Fitting a nanobody to a tail specific protease domain-containing protein

A binder at this site had to suit two kinds of surface at once: a short, largely nonpolar helix, and a strand whose backbone offered hydrogen bonds among aromatic and acidic side chains. The target was a tail specific protease domain-containing protein from Mesobacillus boroniphilus, possibly a single domain of it, and the binder was a 126-residue nanobody.

Target sequence: MAAVLRGYIGCKVIIGTECAGKAKKVNGRISFVGTDFVELVIHENNKVSQNHSKKKYRMIPFDTINWFEMDEGNNA

Starting nanobody: QVQLVESGGGLVQAGDSLRLSCAASGRTSSNDLMGWFRQALGKEREFVAVIVGGSGVTYYTDSVKGRFTISRDNAKNTVYLQMNSLKPEDTAVYYCARSRIVNIKKIRRVEGYDYWGQGTQVTVSS

Modelled complex:
């Protein structure tokens, strides 16, 4: 449901997914909501001072999403 | 650790309006999933309406579309159900429900909600 997730763009979330019977949790900040997927920025806590810290992106198809909640943990 | 208390139910005539309120206390978030369900005598509890706290997106069961409106007041930590053009078929105990987890495939289902109020009776006479 794209409209549900669009209100959370910019928020840190925990997304519960399932693929081939395997349940997984994905933590990230919602950066884009497509027609049938959500894009998360996965922030790695790298300490490299000259870093071109690549933000990693993960595309999660809506049909694999079972649930999500706000990530109230520490912001990195 | 969330407590939900419904109010505003009563006996009305067909065509009347009522506004239900659901006051929440405890550990809540304005991003919570907030919904209304109802249970008529001898029937299972059924979905009526939901507001997704973070987006403000709303969904309604087909039989109430255009007549019922879910809304919220975050400052008062209160969710409302405005019920217009009431019909005898709307007679039920109305429950508010709340979840911190947004279970996308279950937002219209009882299983998608962690916290429940005790309910308020709405009776619509013909």
């Amino acid at each position: 449901m794209a409209a549900v997730l669009r209100g959370y763009i910019g928020c840190k979330v925990i997304i519960g997914t399932e693929c081939a019977g395997k349940a997984k949790k994905v933590n990230g900040r919602i950066s884009f909501v497509g027609t049938d997927f959500v894009e998360l920025v996965i922030h790695e806590n790298n300490k490299v001072s000259q870093n071109h810290s690549k933000k990693k992106y993960r595309m999660i198809p809506f049909d694999t999403i079972n649930w999500f909640e706000m990530d109230e943990g520490n912001n990195a | 650790q969330v407590q939900l208390v419904e109010s505003g139910g009563g006996l009305v005539q067909a065509g009347d309006s009522l506004r239900l309120s659901c006051a929440a206390s405890g550990r809540t978030s304005s991003n919570d999933l907030m919904g209304w369900f109802r249970q008529a005598l001898g029937k299972e509890r059924e979905f009526v309406a939901v507001i997704v706290g973070g987006s403000g997106v709303t969904y309604y069961t087909d039989s109430v579309k255009g007549r019922f409106t879910i809304s919220r007041d975050n400052a008062k930590n209160t969710v409302y159900l405005q019920m217009n053009s009431l019909k005898p078929e709307d007679t039920a105990v109305y429950y508010c429900a709340r979840s911190r987890i947004v279970n996308i495939k279950k937002i219209r289902r009882v299983e998608g909600y962690d916290y429940w109020g005790q309910g308020t009776q709405v009776t619509v006479s013909s």

All structures and binding outcomes here came from computation, and none was measured. Residues are numbered sequentially along each chain, without an antibody numbering scheme.

At the start, the binder's CDR2 loop lay against the target's helix at A3, V4 and Y8. CDR3 ran along the target's strand from N66 to E69, and CDR1 reached the target's Y8 and M70. Each trial made one mutation in the incumbent, the best design so far.

Trial 1 was N103G, in CDR3, where the asparagine rested against the target's W67. The prediction was that this mutation would leave binding about the same, so the incumbent stayed. Glycine only grazed the target's N66 and W67, suggesting that the asparagine's side-chain contact contributed little.

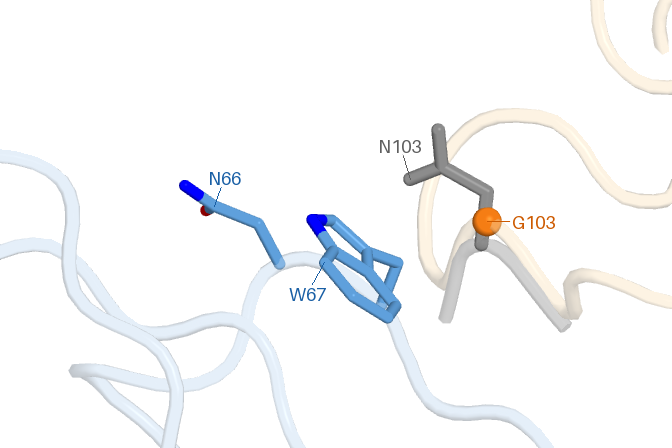
N103G beside the target's N66 and W67, with the old side chain gray, the new one orange and target residues blue. Only one of the repeated predictions is pictured each time, with dashes for its possible hydrogen bonds; some don't hold up in repeat predictions, and the text doesn't count them.

Trial 2, S55R, replaced a CDR2 serine that touched the target's V4. The variant was predicted to perform worse than the incumbent and was dropped. It could not be placed reliably on the target; a long, charged side chain may have been hard to accommodate against the helix.

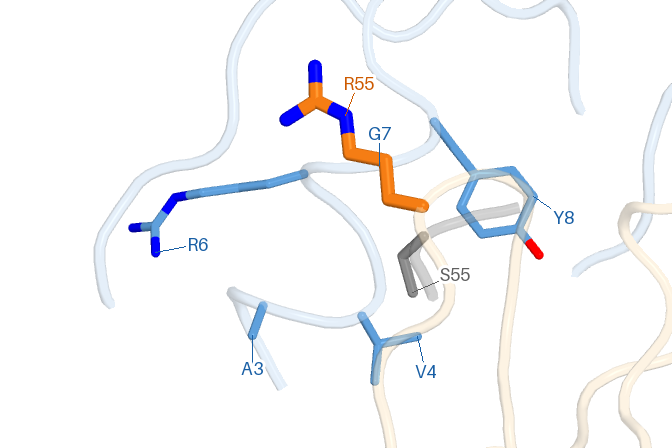
S55R, laid onto the earlier design's pose, with the target's A3, V4, R6, G7 and Y8.

Trial 3 was N31A, in CDR1. The asparagine touched the target's Y8 and M70 and made a backbone hydrogen bond to Y8. With the mutation introduced, predicted binding improved, and the variant became the incumbent. Alanine gave up the packing against Y8 but kept the hydrogen bond and the M70 contact, while the binder's S29 gained a hydrogen bond to the target's E72. The loop may have settled more favorably without the amide.

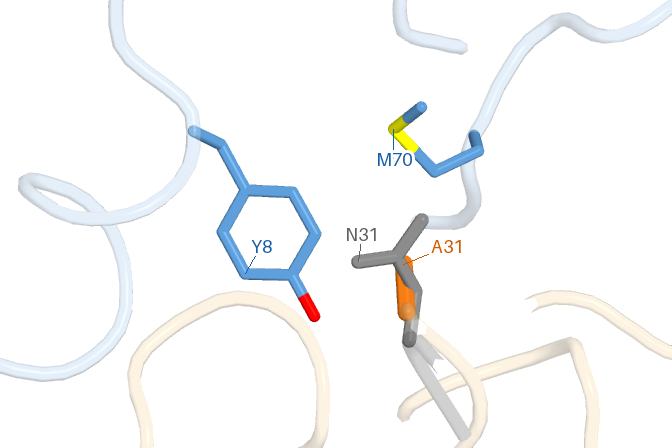
N31A with the target's Y8 and M70.

Trial 4, S29E, changed the serine now bonded to the target's E72. The predicted outcome was a loss of affinity, and the incumbent stood. No dependable pose emerged, but trading a hydrogen-bond donor for a carboxylate beside another carboxylate would plausibly cause repulsion.

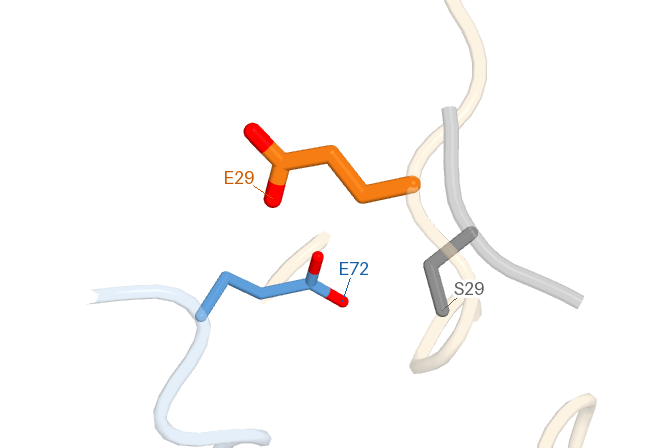
S29E with the target's E72.

Trial 5 was R100E, at a CDR3 arginine that only brushed the target's F68, E69 and E72. Taken on its own, it appeared to disfavor modelled binding strongly, and it was discarded. The variant's placement was uncertain. Charge acts beyond direct contact, so reversing it near the target's glutamates probably turned attraction into repulsion.

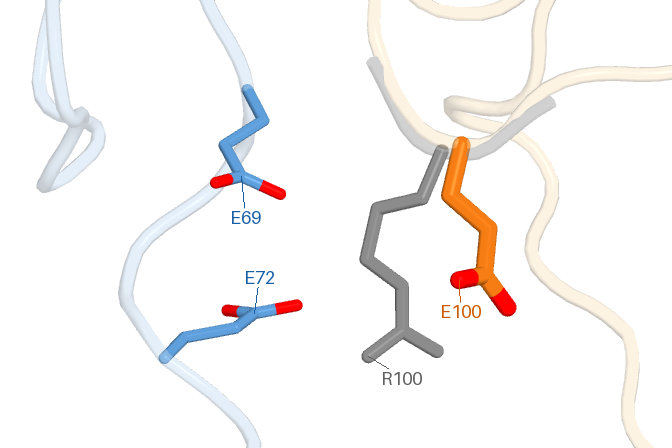
R100E with the target's E69 and E72.

Trial 6, I104V, shortened a CDR3 isoleucine that lay against the target's M1, N66 and F68 and shared a backbone hydrogen bond with N66. The prediction was that binding would be improved, and the variant took over as incumbent. Valine kept those contacts and added the target's I65, while the binder's R100 formed a salt bridge with the target's E69. Losing one carbon may have let the loop sit more snugly along the strand.

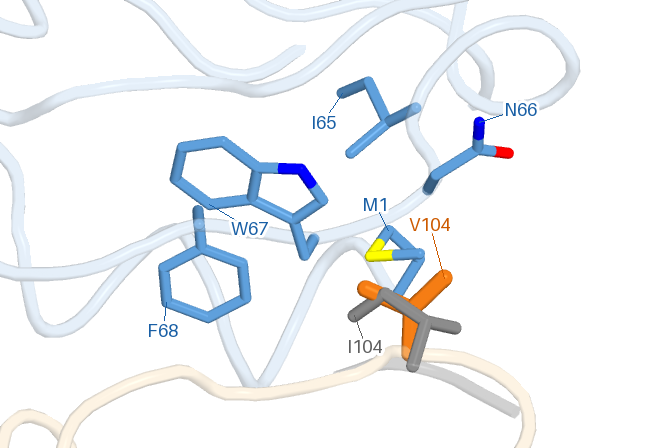
I104V with the target's M1, I65, N66, W67 and F68.

Trial 7 was S55G, at a serine that by then touched both V4 and Y8 of the target. The variant performed worse than the incumbent in the prediction and was set aside. Glycine made a backbone hydrogen bond with the target's G7 but lost the serine's packing. That loss, perhaps with added loop flexibility, seemed to outweigh the new bond.

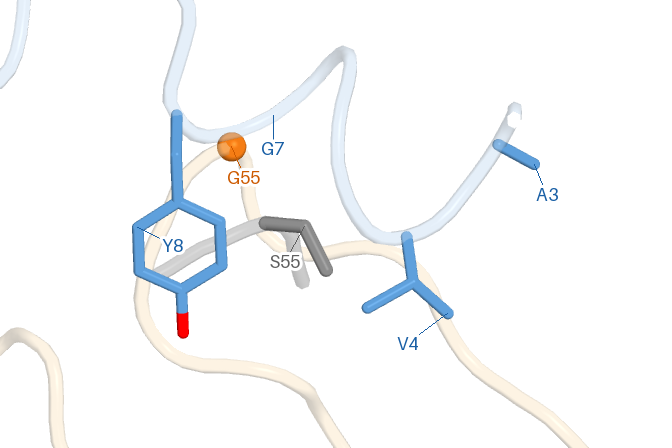
S55G with the target's A3, V4, G7 and Y8.

Trial 8, R100L, replaced the arginine paired with the target's E69. When leucine was introduced, computed binding declined, so arginine stayed. Leucine found no lasting contact, and the binder's S29 lost its bond to the target's E72. Elsewhere, the binder's A31 met the target's Y8, and its K105 bonded to the backbone of the target's D63, evidently without compensating. Together with R100E, this suggested that positive charge mattered here.

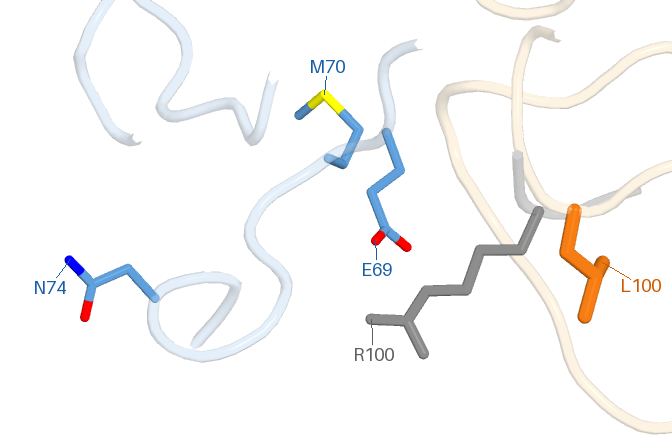
R100L with the target's E69, M70 and N74.

Trial 9 was I101W, at a CDR3 isoleucine lying against the target's W67 and E69. The predicted outcome was a large loss of affinity, and the mutation was rejected. With no trustworthy pose to inspect, the cause was unclear, though a broad, rigid indole may not have fitted beside the target's own tryptophan.

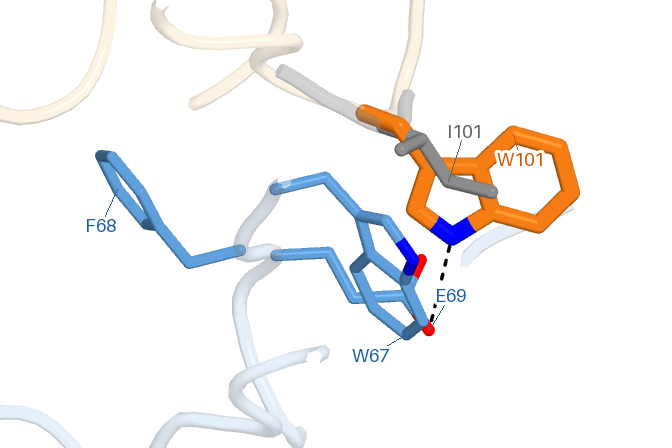
I101W with the target's W67, F68 and E69.

Trial 10, N103V, changed an asparagine then in only faint contact with the target's N66 and W67. On its own, it appeared to disfavor predicted binding heavily, and the incumbent remained. The variant had no convincing pose, and the sparse original contacts did not explain the drop. Asparagine and glycine, both tolerated here, can adopt backbone angles that β-branched valine resists, so loop shape was a possible cause.

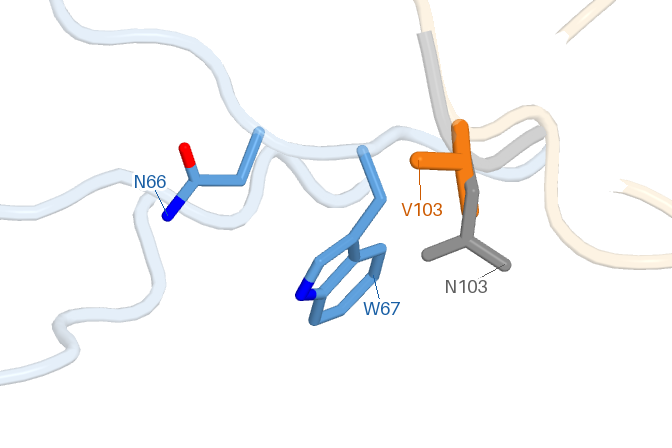
N103V with the target's N66 and W67.

Trial 11 was I101R, again at the isoleucine against the target's W67 and E69. The prediction was that binding would be greatly improved, and this variant became the incumbent. Arginine kept both contacts and made a salt bridge with E69, while the binder's R100 lost its own. The binder's K105 also gained hydrogen bonds to the target's N66 and the backbone of D63. Arginine probably suited the spot because its flexible chain could lie along the tryptophan while its tip reached the carboxylate, even with the target's positive K25 nearby.

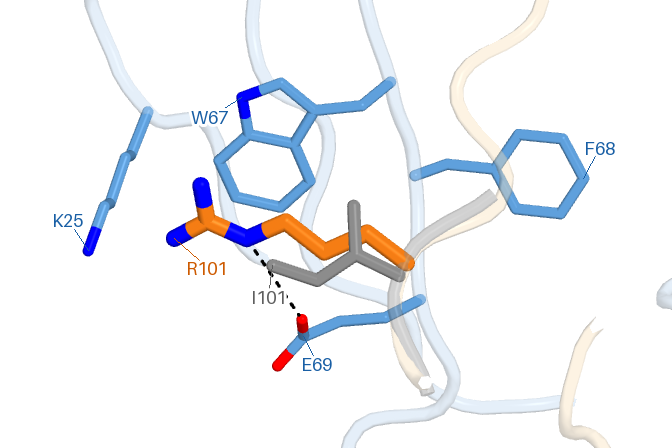
I101R with the target's K25, W67, F68 and E69.

Trial 12, A31H, enlarged an alanine whose remaining contact was the target's M70. The variant was predicted to perform on par with the incumbent, so alanine was retained. Histidine kept M70 and restored both packing and the backbone hydrogen bond to the target's Y8. The position apparently had room for a ring, but extra contacts brought no net benefit.

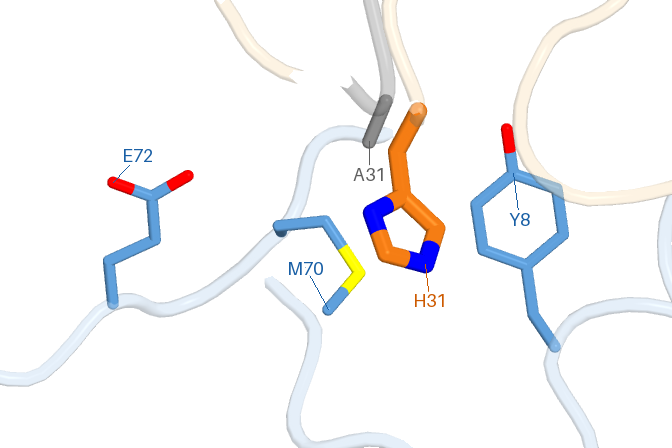
A31H with the target's Y8, M70 and E72.

Trial 13 was R101E, at the arginine that touched the target's W67, paired with E69 and sat near K25. With glutamate introduced, modelled binding declined sharply, and arginine was kept. Glutamate still touched W67 but put negative charge beside E69, and the binder's K105 lost its bonds to the target's D63 and N66. This suggested that E69, more than K25, set the preferred charge.

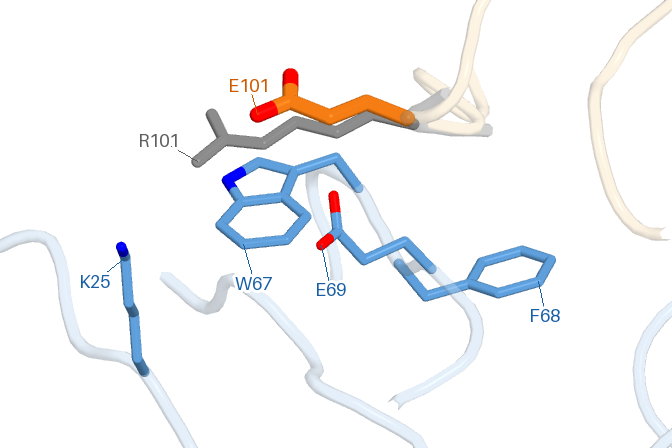
R101E with the target's K25, W67, F68 and E69.

Trial 14, V57F, changed a CDR2 valine nestled against the target's A3 and V4. The predicted outcome was reduced affinity, leaving the incumbent in place. Phenylalanine touched the same residues, but the binder's S55 and Y59 both lost the target's V4, with S55 now meeting G7. The ring probably displaced its neighbors from the helix.

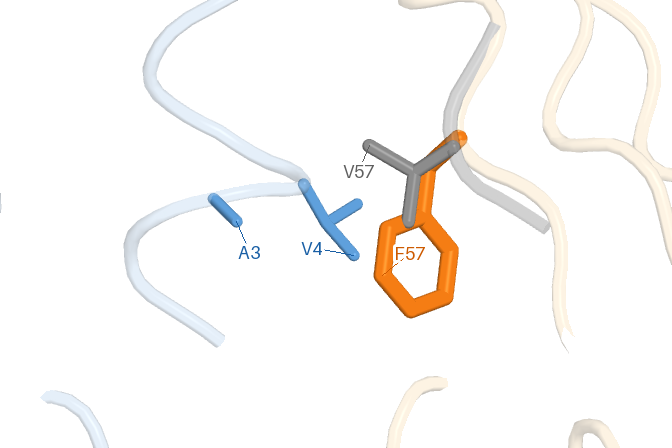
V57F with the target's A3 and V4.

Trial 15 was Y59I, at a CDR2 tyrosine touching the target's V4. Taken alone, it appeared neutral for predicted binding and was not carried forward. Isoleucine made no persistent contact with the target, implying that the tyrosine's contact was dispensable.

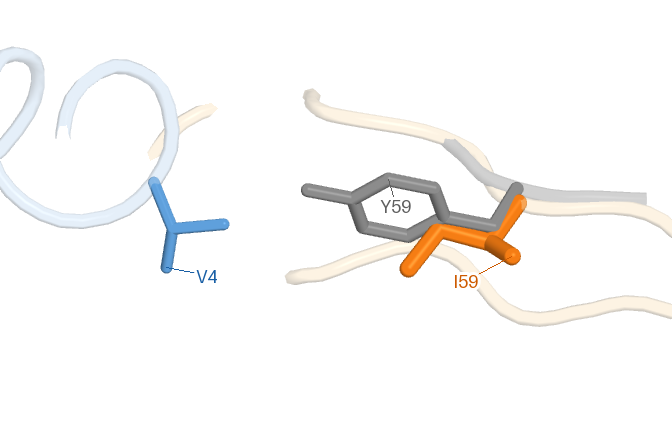
Y59I with the target's V4.

Trial 16, S55L, replaced the serine against the target's V4 and Y8. The prediction was that binding would be compromised, so serine stayed. Leucine lay against the target's R6 and G7 instead. The binder's A31 regained its packing and hydrogen bond with the target's Y8, but the binder's G54 lost its bond to Y8, Y59 left V4, and R101 no longer packed against E69. Since arginine and glycine also fared worse, this position seemed to need a side chain, but a small one.

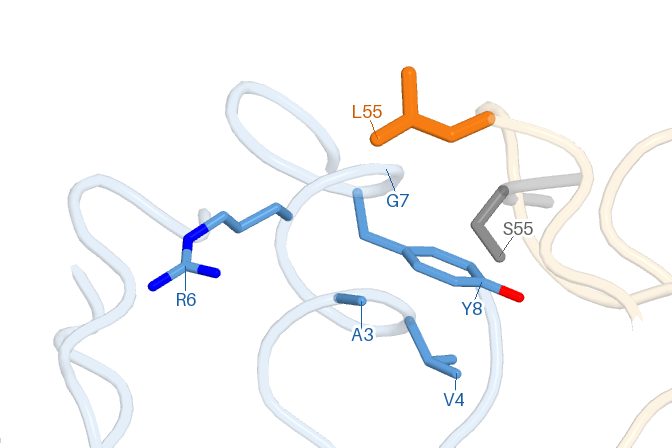
S55L with the target's A3, V4, R6, G7 and Y8.

The best design overall carried N31A, I104V and I101R. It was predicted to bind far better than the starting nanobody, with moderate confidence in the modelled interface.

Final nanobody: QVQLVESGGGLVQAGDSLRLSCAASGRTSSADLMGWFRQALGKEREFVAVIVGGSGVTYYTDSVKGRFTISRDNAKNTVYLQMNSLKPEDTAVYYCARSRRVNVKKIRRVEGYDYWGQGTQVTVSS

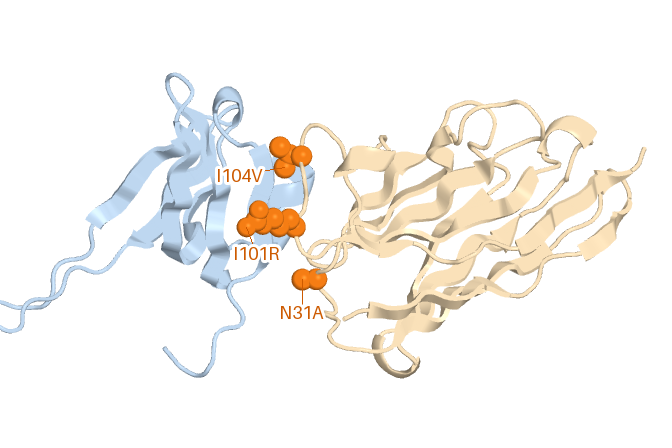
The whole final complex, with the target pale blue, the binder pale orange and side chains that differ from the start as orange spheres.

Along the target's strand, the predictions favored a CDR3 held by backbone hydrogen bonds from V102 to the target's F68 and from V104 to its N66, with compact valine at 104 against the nonpolar M1, I65 and F68. They favored arginine at binder position 101, spanning the target's W67 and E69, and positive charge at 100. The binder's K105 added hydrogen bonds, although it was never varied. Acidic residues at binder positions 29, 100 and 101 were disfavored, as were leucine at 100, tryptophan at 101 and valine at 103.

Against the target's helix, the predictions favored small side chains, serine at binder position 55 and valine at 57, alongside the untested V52 and G54. Added bulk at 55 or 57 was disfavored, as was glycine at 55, while the tyrosine at 59 was replaceable. In CDR1, they favored alanine or histidine at 31 beside the target's M70, and serine at 29 to hydrogen-bond with the target's E72.